Recognition of a thioredoxin family protein by a minibinder

A protein surface that mixes exposed aromatic rings with acidic and basic side chains poses a double problem. A partner has to cover the rings while compensating the neighbouring polar groups for the water they lose. A thioredoxin family protein from Alphaproteobacteria presented such a surface to a minibinder of 63 residues. All structures and effects described here came from computation, not experiment.

Target sequence: MHFRTALGASLLLLAACSSEASERAVPQETIDAAAAGVVTYPLALDPACRDGRAKAYDQCSNQIDIYSAALEQARAENKALLVIIGAEWCTWCHAFDATLKGATANYDYINRHKRGDVSQAALDLATYVAANFVVVHVEDDFAPGADEVIAAAGAQDYFQEKYPTIFAVGPDGKFAAKLNHPYVKILKQGLSSYHGYDRKLVFEELKRLHTAALGG

Starting binder: MTELEEELARIVRRGFGTPEDYTIDFIYPVRDGKDVLQILVPGPRPDDPDGDPLFDSIWIELV

Folding the sequences together gives this model.
């Protein structure tokens, strides 16, 4: 009397492995969740200020008050302060904010066309910024107080009236290091001029700035 | 989004060839003491289509 036993267990293991072999880009919802952890001053834009039309910069308040609140939070959380001096009209400034956040409407559509390593860079940068920096936008063109911010940070020699000027401030409230803007920017010229940032190079620079501000 | 912004977005998409699934941003800053409309248009990277996004601005003075 011969009983034949079927060996079926190995086929189930192979099927499970093959079903998980495909890689995918990081979902935008995951990037958005990480970006939501990024503390960015002003924490809210006043809807009474210019009918609430601004997206990144406070065009009404004295900028030293915004800076001082952001520095206080950075100290309380053992983070560096990332100061971004610019203006609401500045295309480079909006592109940089989008780069840090990984999440604007444009990033949603563009990320659908990218390889997984580019969407991973977006997640990695947003996660790093959320953990290590408080961000503050300082409006230099329309609102008062940007000169007081620059003086309080001791950054007078590093601001050349070019937007954005980006630097880290340590717990002493003083300038530590400036982001190398030419190194990280992308400019494509032709019939139109396009502005952006290489997110991996921005990440390299922000690690350098954080080390300068906090000693690593 | 206002009805005017929707019409402007359609015009800009046609002129730039922007795909329908790309977002066009409308920003109302002050520049040189004047109220302006800045239309932030996403652009391709022909030399690196899988790279980080690029942006352009169209400027309209609101007098």
């Amino acid at each position: 009397m011969h009983f034949r036993t079927a060996l079926g267990a190995s086929l189930l293991l192979l099927a499970a492995c093959s079903s998980e072999a495909s890689e995918r880009a990081v979902p935008q919802e995951t990037i958005d969740a990480a970006a939501a952890g990024v503390v960015t001053y002003p924490l809210a834009l006043d809807p009474a200020c210019r009918d609430g039309r601004a997206k990144a910069y406070d065009q009404c308040s004295n900028q030293i008050d915004i800076y001082s609140a952001a520095l206080e939070q950075a100290r309380a959380e053992n983070k560096a302060l990332l100061v971004i001096i610019g203006a609401e009209w500045c295309t480079w400034c909006h592109a940089f904010d989008a780069t840090l956040k990984g999440a604007t409407a444009n990033y949603d559509y563009i990320n659908r066309h990218k390889r997984g390593d580019v969407s991973q860079a977006a997640l990695d940068l947003a996660t790093y910024v959320a953990a290590n920096f408080v961000v503050v936008h300082v409006e230099d063109d329309f609102a008062p107080g940007a000169d007081e911010v620059i003086a309080a940070a001791g950054a007078q020699d590093y601001f050349q009236e070019k937007y954005p000027t980006i630097f880290a401030v340590g717990p002493d409230g003083k300038f530590a290091a400036k982001l190398n803007h030419p190194y990280v920017k992308i400019l494509k010229q032709g019939l139109s001029s396009y502005h952006g940032y290489d997110r991996k190079l921005v990440f390299e620079e922000l690690k350098r700035l954080h080390t300068a501000a906090l000693g690593g | 989004m206002t009805e005017l912004e929707e019409e402007l977005a359609r015009i800009v998409r046609r002129g730039f060839g922007t795909p329908e699934d790309y977002t066009i941003d409308f920003i109302y800053p002050v520049r040189d003491g004047k109220d302006v409309l800045q239309i932030l248009v996403p652009g391709p990277r022909p030399d690196d289509p899988d790279g980080d996004p690029l942006f352009d601005s169209i400027w309209i003075e609101l007098v």

In the starting model, binder Pro29, Arg31, Gln38 and Trp59 gathered around target Trp89, while the binder's third strand ran beside target residues Ser192 to His195. Each candidate was made from, and compared with, the best design so far, called the reference. All changes were in the binder.

1. The first candidate carried G15A+T23N+D56T. Helical Gly15 had no lasting target contact, loop residue Thr23 hydrogen-bonded through its backbone to target Asn106, and Asp56, in the third strand, bonded to target Ser192 and lay against Ser193 and Tyr194. The predicted effect on the binder's hold was a much tighter grip, and this candidate became the reference. Ala15 grazed target Leu191, and Asn23 rested on target Ala105. Thr56 kept the Ser192 bond and added one to the Ser193 backbone. Threonine's preference for strands may have helped, although no change was tested alone.

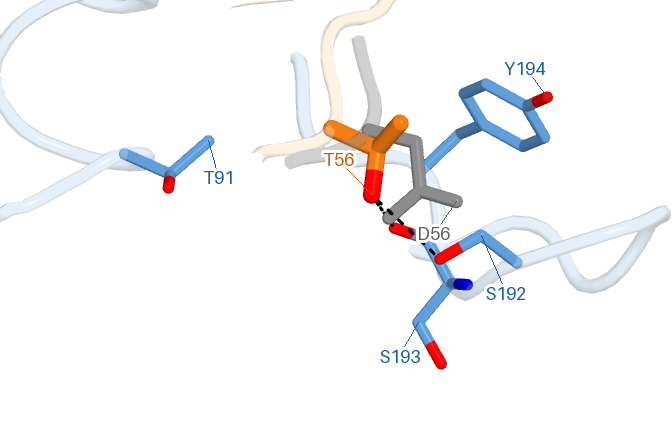
D56T beside target Ser192, Ser193 and Tyr194, with the old side chain gray, the new one orange and target residues blue. Each close-up shows one of several predicted models, with close polar atoms joined by dashes; the text goes by what most predictions agree on, which may be fewer bonds.

2. R31I replaced the loop arginine that lay against target Trp89. Relative to the reference, it was predicted to bind far worse. No reliable binding geometry emerged. Arginine can lay its long chain and flat, charged tip over an aromatic ring, which a short, branched isoleucine presumably could not imitate.

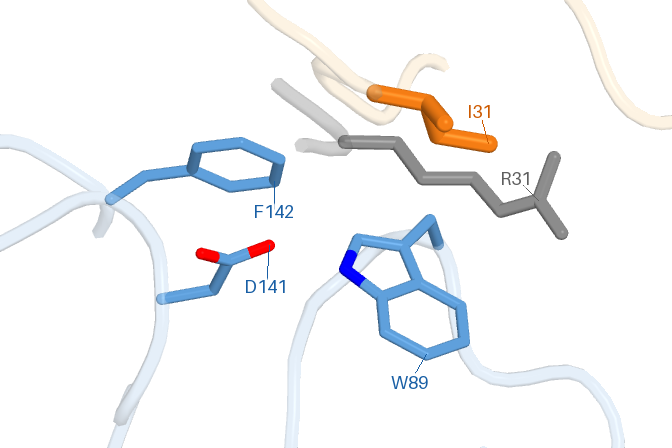
R31I with target Trp89, Asp141 and Phe142.

3. R31Y+D52F+S57I altered Arg31, on target Trp89; loop residue Asp52, which formed a salt bridge with target Arg199 close to Asp198; and third-strand Ser57, hydrogen-bonded to target Thr91. With these changes, the modelled association seemed to deteriorate sharply. The binder could not be placed with confidence. Losing any of these polar side chains might have been responsible.

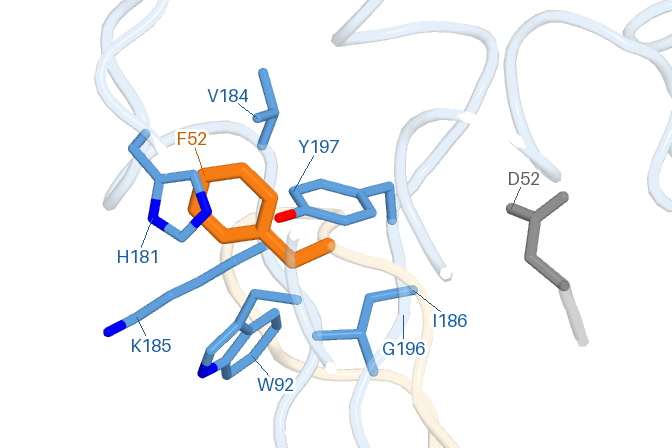
D52F, overlaid on the reference pose, near target Ile186, Gly196 and Tyr197.

4. V30Y+Q38I+D52W changed loop residue Val30, which touched target Arg50 and Phe142; second-strand Gln38, which lay on target Trp89 and bonded to its backbone; and Asp52, the partner of target Arg199. In this variant, the computed hold was much weaker. Tyr30 kept the same neighbours, Ile38 met Trp89 without the hydrogen bond, and Trp52 traded the salt bridge for contact with target Ile186. The added nonpolar surface apparently did not repay the lost polar interactions.

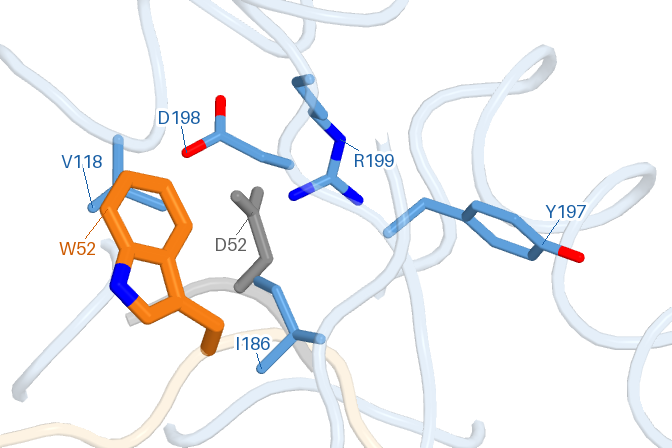
D52W among target Ile186, Tyr197, Asp198 and Arg199.

5. Y22A+I27G cut back loop residue Tyr22, which rested on target Tyr109, and first-strand Ile27, nestled among target Lys55, Glu88 and His94. The expected effect was a far looser hold. The model gave no dependable arrangement of the partners. Both changes removed packing surface, and glycine may also have made the strand too flexible.

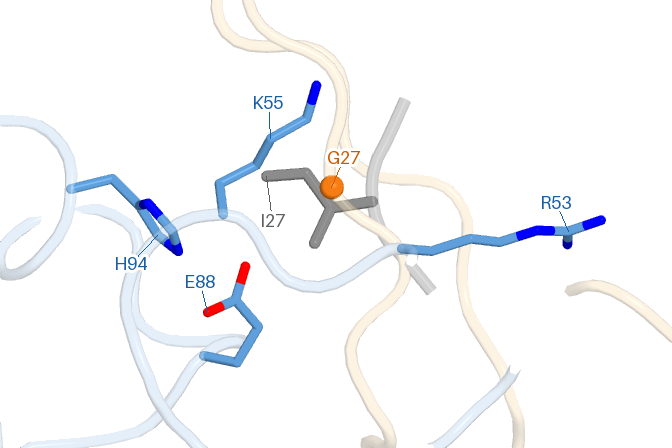
I27G with target Lys55, Glu88 and His94.

6. P29I replaced the loop proline seated against target Glu88 and Trp89. Compared with the reference, this candidate was expected to bind much less well. Its position on the target was uncertain. Since isoleucine is also nonpolar, the loss suggested that proline's compact ring or its restraint of the backbone mattered more than hydrophobicity.

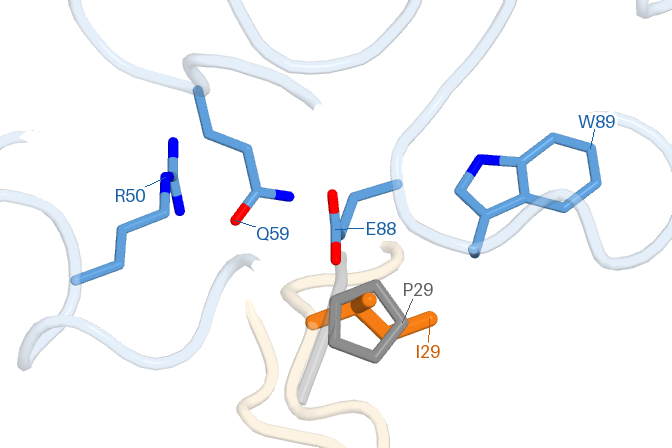
P29I beside target Glu88 and Trp89.

7. Y28W+P49D+D52E affected the binder's loops. Tyr28 leaned on target Arg53 and bonded through its backbone to target Arg50, Pro49 met target Lys114, and Asp52 paired with target Arg199. With this combination, the predicted association deteriorated greatly. No trustworthy complex was obtained. Glu52 retained a negative charge where target Asp198 had been close, and Asp49 added another while removing a rigid proline, but the larger ring at position 28 could also have contributed.

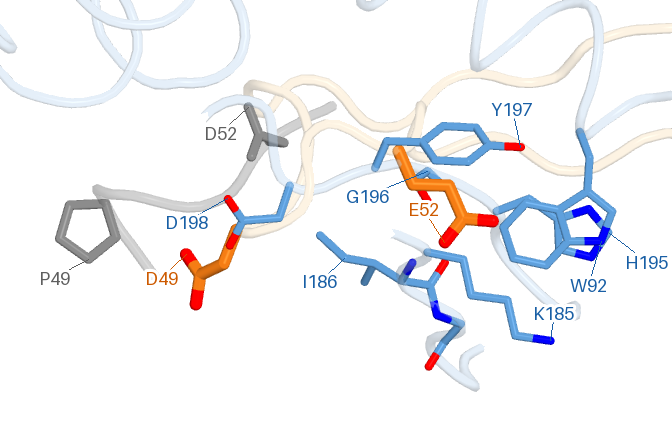
D52E and P49D, overlaid on the reference pose, with target Ile186, His195, Tyr197 and Asp198.

8. I27D+Q38F+L54W replaced Ile27, beside target Glu88; Gln38, on target Trp89; and loop residue Leu54, whose target neighbours included Ile186, Lys188 and Tyr194. The modelled hold of this variant was far weaker. Its contacts could not be assigned reliably. A carboxylate facing Glu88, the loss of glutamine's hydrogen bond and crowding by tryptophan were all plausible causes.

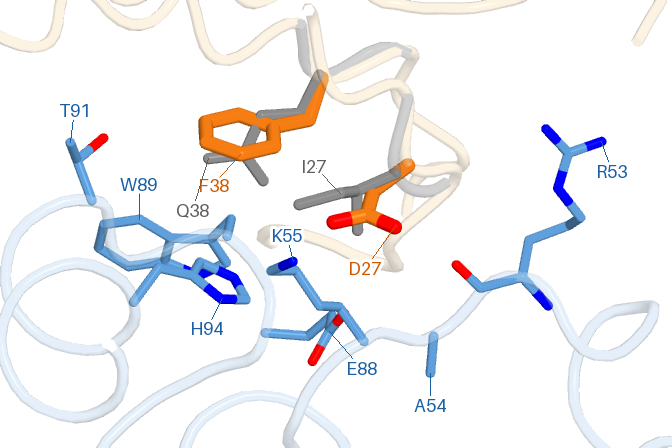
I27D and Q38F, overlaid on the reference pose, with target Lys55, Glu88, Trp89 and His94.

9. L40T shortened a second-strand leucine that lay against target His94. The computed effect was a much looser hold. Thr40 only brushed target Tyr107. Packing was also lost between binder Asp25 and target Lys55 and between binder Phe55 and target Ala98, although binder Asp47 gained a salt bridge to target Lys188. Leucine's nonpolar reach probably helped to seat the surrounding sheet.

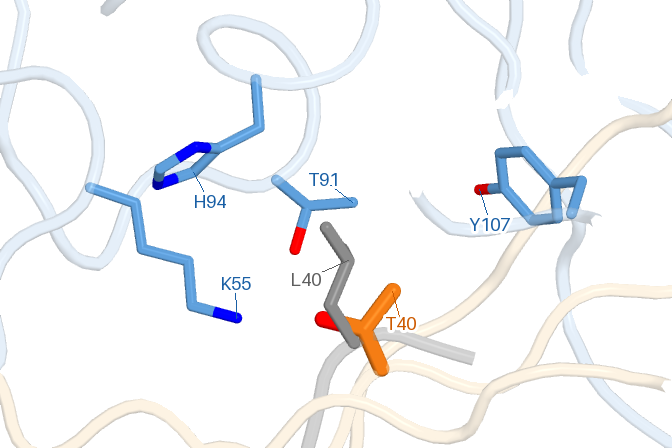
L40T among target Lys55, Thr91, His94 and Tyr107.

10. P29T+R31Q put neutral polar side chains in place of Pro29 and Arg31, both in contact with target Trp89. Relative to the reference, predicted binding was far poorer. The binder found no well-defined placement. The result agreed with the earlier single changes at these positions, though it could not apportion the loss between them.

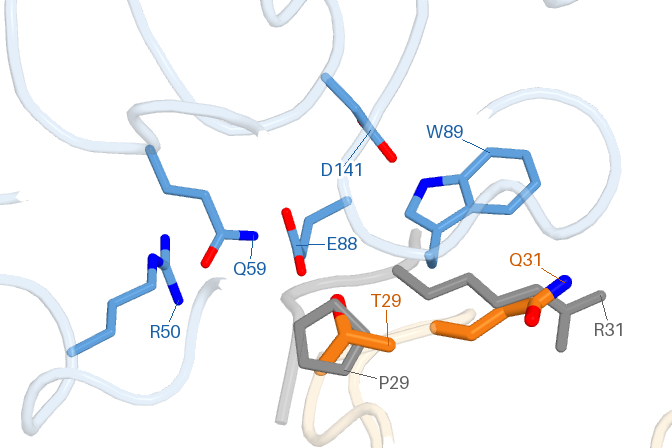
P29T and R31Q near target Glu88, Trp89 and Asp141.

11. R45Q+D52Q neutralised two loop residues. Arg45 had no persistent target contact, whereas Asp52 paired with target Arg199 but sat near the like charge of target Asp198. With these changes, the modelled association seemed to improve, and both were carried into the new reference. Gln45 remained free of steady contact. Gln52 lost the salt bridge, kept the hydrogen bond to the Arg199 backbone and lay against target Ile186, Asp198 and Arg199. Relief of repulsion by a side chain still able to hydrogen-bond was a likely explanation, but a contribution from R45Q could not be excluded.

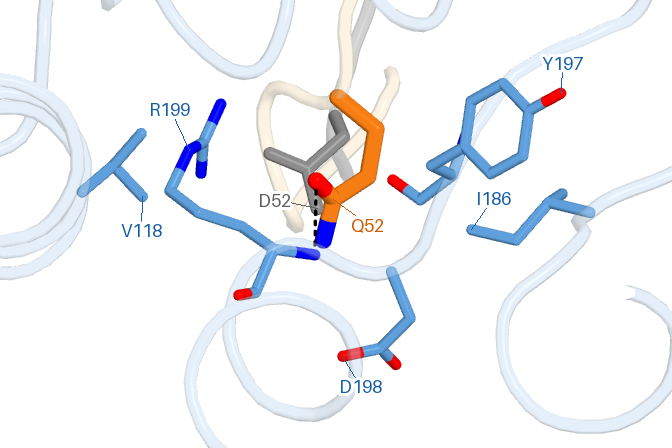
D52Q among target Ile186, Tyr197, Asp198 and Arg199.

12. D35L+V41L replaced loop residue Asp35, salt-bridged to target Arg50, and second-strand Val41, in glancing contact with target Tyr194. In this variant, the expected hold was much weaker. No convincing bound structure resulted. Leucine could not supply the charge that paired with Arg50, and extra bulk at position 41 may have disturbed the binder's own packing.

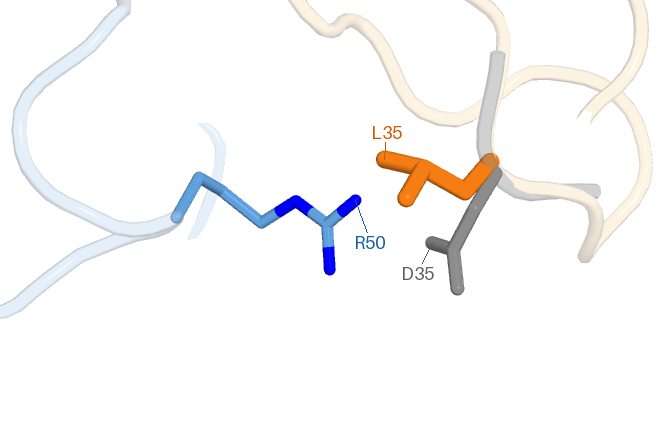
D35L, overlaid on the reference pose, beside target Arg50.

13. D32H changed a loop aspartate whose backbone bonded to target Asp141, bringing the two acids close together. The predicted effect was a tighter hold, and this candidate became the reference. His32 preserved the backbone bond and added contact with target Trp89. The binder also shifted, its Tyr22 meeting target Ile110 and its Asp50 pairing with target Lys200. The gain probably came from exchanging repulsion for ring packing, perhaps assisted by the shift.

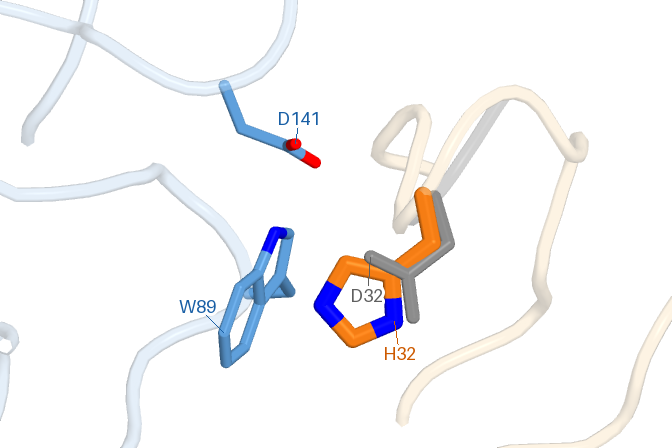
D32H with target Trp89 and Asp141.

14. R31W put a large aromatic ring in place of the arginine on target Trp89. Against the reference, it was computed to bind far worse. Trp31 still touched Trp89, but the binder moved, losing contacts with target Gln59, Asp108 and Ile110 while gaining others. These exchanges did not clearly explain so large a loss. Together with R31I, the result suggested that arginine's charge or shape mattered beyond simple contact.

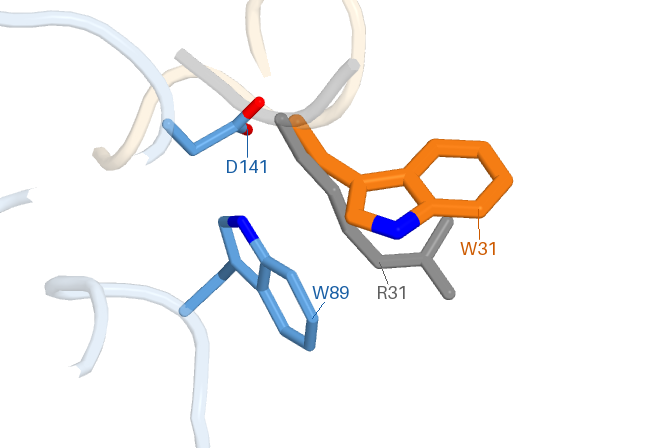
R31W with target Trp89 and Asp141.

15. F16Y+Y28R altered helical Phe16, which skimmed target Leu191, Ser192 and Tyr194, and Tyr28, which met target Arg50 and Arg53. With this pair, the predicted association seemed to hold at about the same level, and the reference was retained. Tyr16 engaged the same neighbours more fully. Arg28 gained a salt bridge to target Asp51 and a backbone bond to Arg53, but approached the positive charge of Arg50. Gains and penalties may have cancelled.

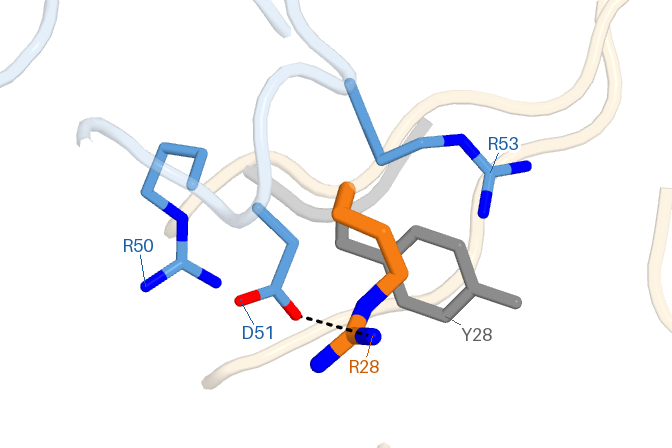
Y28R among target Arg50, Asp51 and Arg53.

16. F16L+F55T+T56I changed the lightly engaged Phe16 and two third-strand residues. Phe55 lay among target Ala95, Ala98, Tyr109 and Ile110, its backbone paired with target His195, and Thr56 bonded to target Ser192 and Ser193. In this variant, the computed hold was far weaker. The docking geometry was unresolved. Threonine probably could not fill the space left by Phe55, and Ile56 lacked a hydroxyl group, but the individual costs remained unknown.

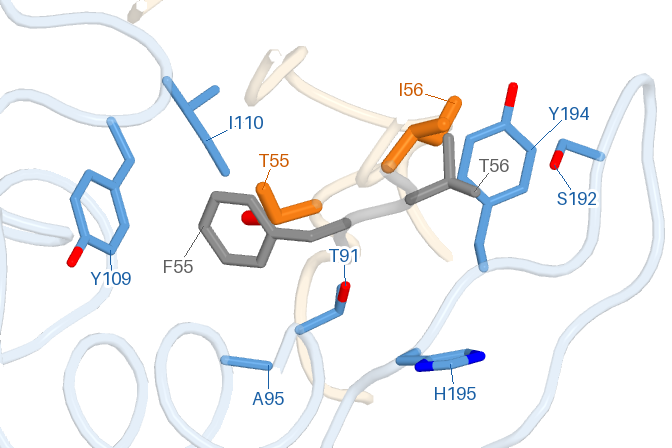
F55T and T56I, overlaid on the reference pose, with target Ala95, Tyr109, Ile110, Ser192 and His195.

17. Y22A+P29I removed the tyrosine ring now resting on target Ile110 and the proline against target Glu88 and Trp89. The modelled effect was a much looser hold. No reliable orientation was found. P29I alone had been enough for a large predicted loss in an earlier reference, so this candidate said little about Tyr22.

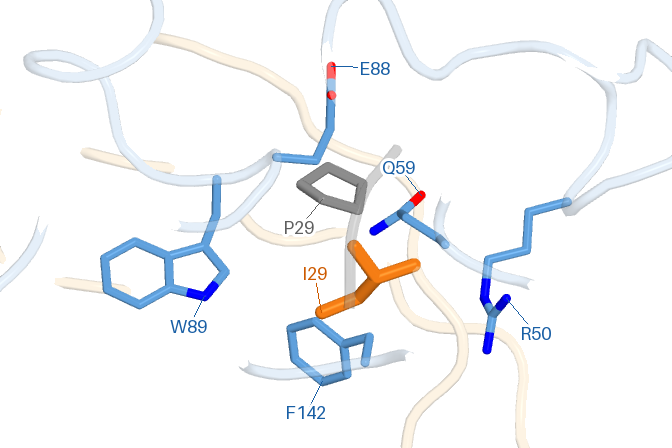
P29I with target Gln59, Glu88, Trp89 and Phe142.

18. V30D+Q45D+P49I changed three loop residues. Val30 touched target Phe142, Gln45 now lay against target Lys114, and the Pro49 backbone bonded to target Ser119. With these changes, the predicted association deteriorated severely. The complex was too uncertain for its contacts to be read. Placing a carboxylate against Phe142 would be expected to cost hydration energy, and replacing proline may have slackened its loop.

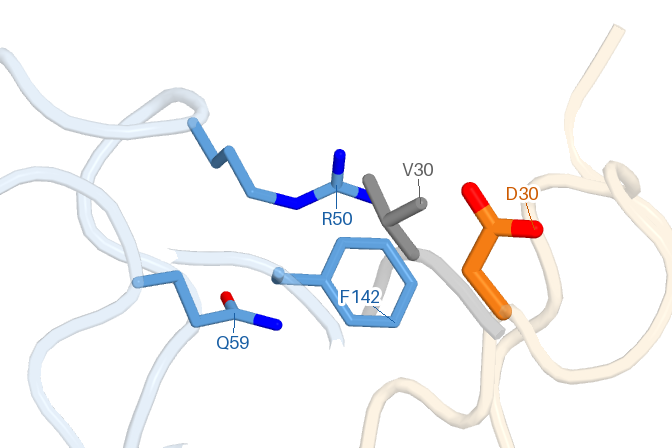
V30D near target Arg50, Gln59 and Phe142.

The best design overall was candidate 13, which had accumulated G15A+T23N+D32H+R45Q+D52Q+D56T. It was predicted to bind far better than the starting binder, and its interface was modelled with confidence.

Final binder: MTELEEELARIVRRAFGTPEDYNIDFIYPVRHGKDVLQILVPGPQPDDPDGQPLFTSIWIELV

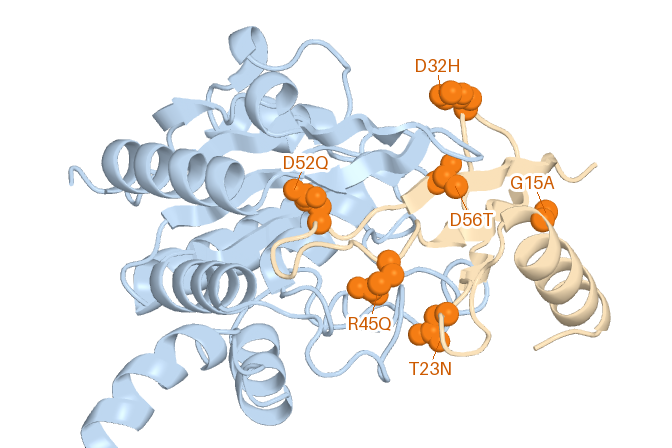
The whole final complex, with the target pale blue, the binder pale orange and side chains that differ from the start as orange spheres.

The predictions favored a binder that enclosed target Trp89 with Pro29, Arg31, His32, Gln38 and Trp59. Single changes gave the clearest guidance: proline over isoleucine at position 29, arginine over isoleucine or tryptophan at 31, and histidine over aspartate at 32, next to target Asp141. They also favored leucine over the shorter, more polar threonine at position 40, against target His94.

The remaining preferences were less certain because they rested on combined changes. On the binder, these pointed to nonpolar side chains at 27 and 30, an acid at 35 for target Arg50, a hydrogen-bonding amide at 38, and an aromatic ring at 55. Small hydroxyl-bearing residues suited positions 56 and 57, facing target Ser192 and Thr91 respectively, and a neutral amide suited 52, between target Asp198 and Arg199. Positions 16 and 28 tolerated tyrosine and arginine together. The predictions generally argued against placing acids beside the target's own acids, trimming well-seated nonpolar side chains, and exchanging hydrogen bonds or salt bridges for hydrophobic bulk.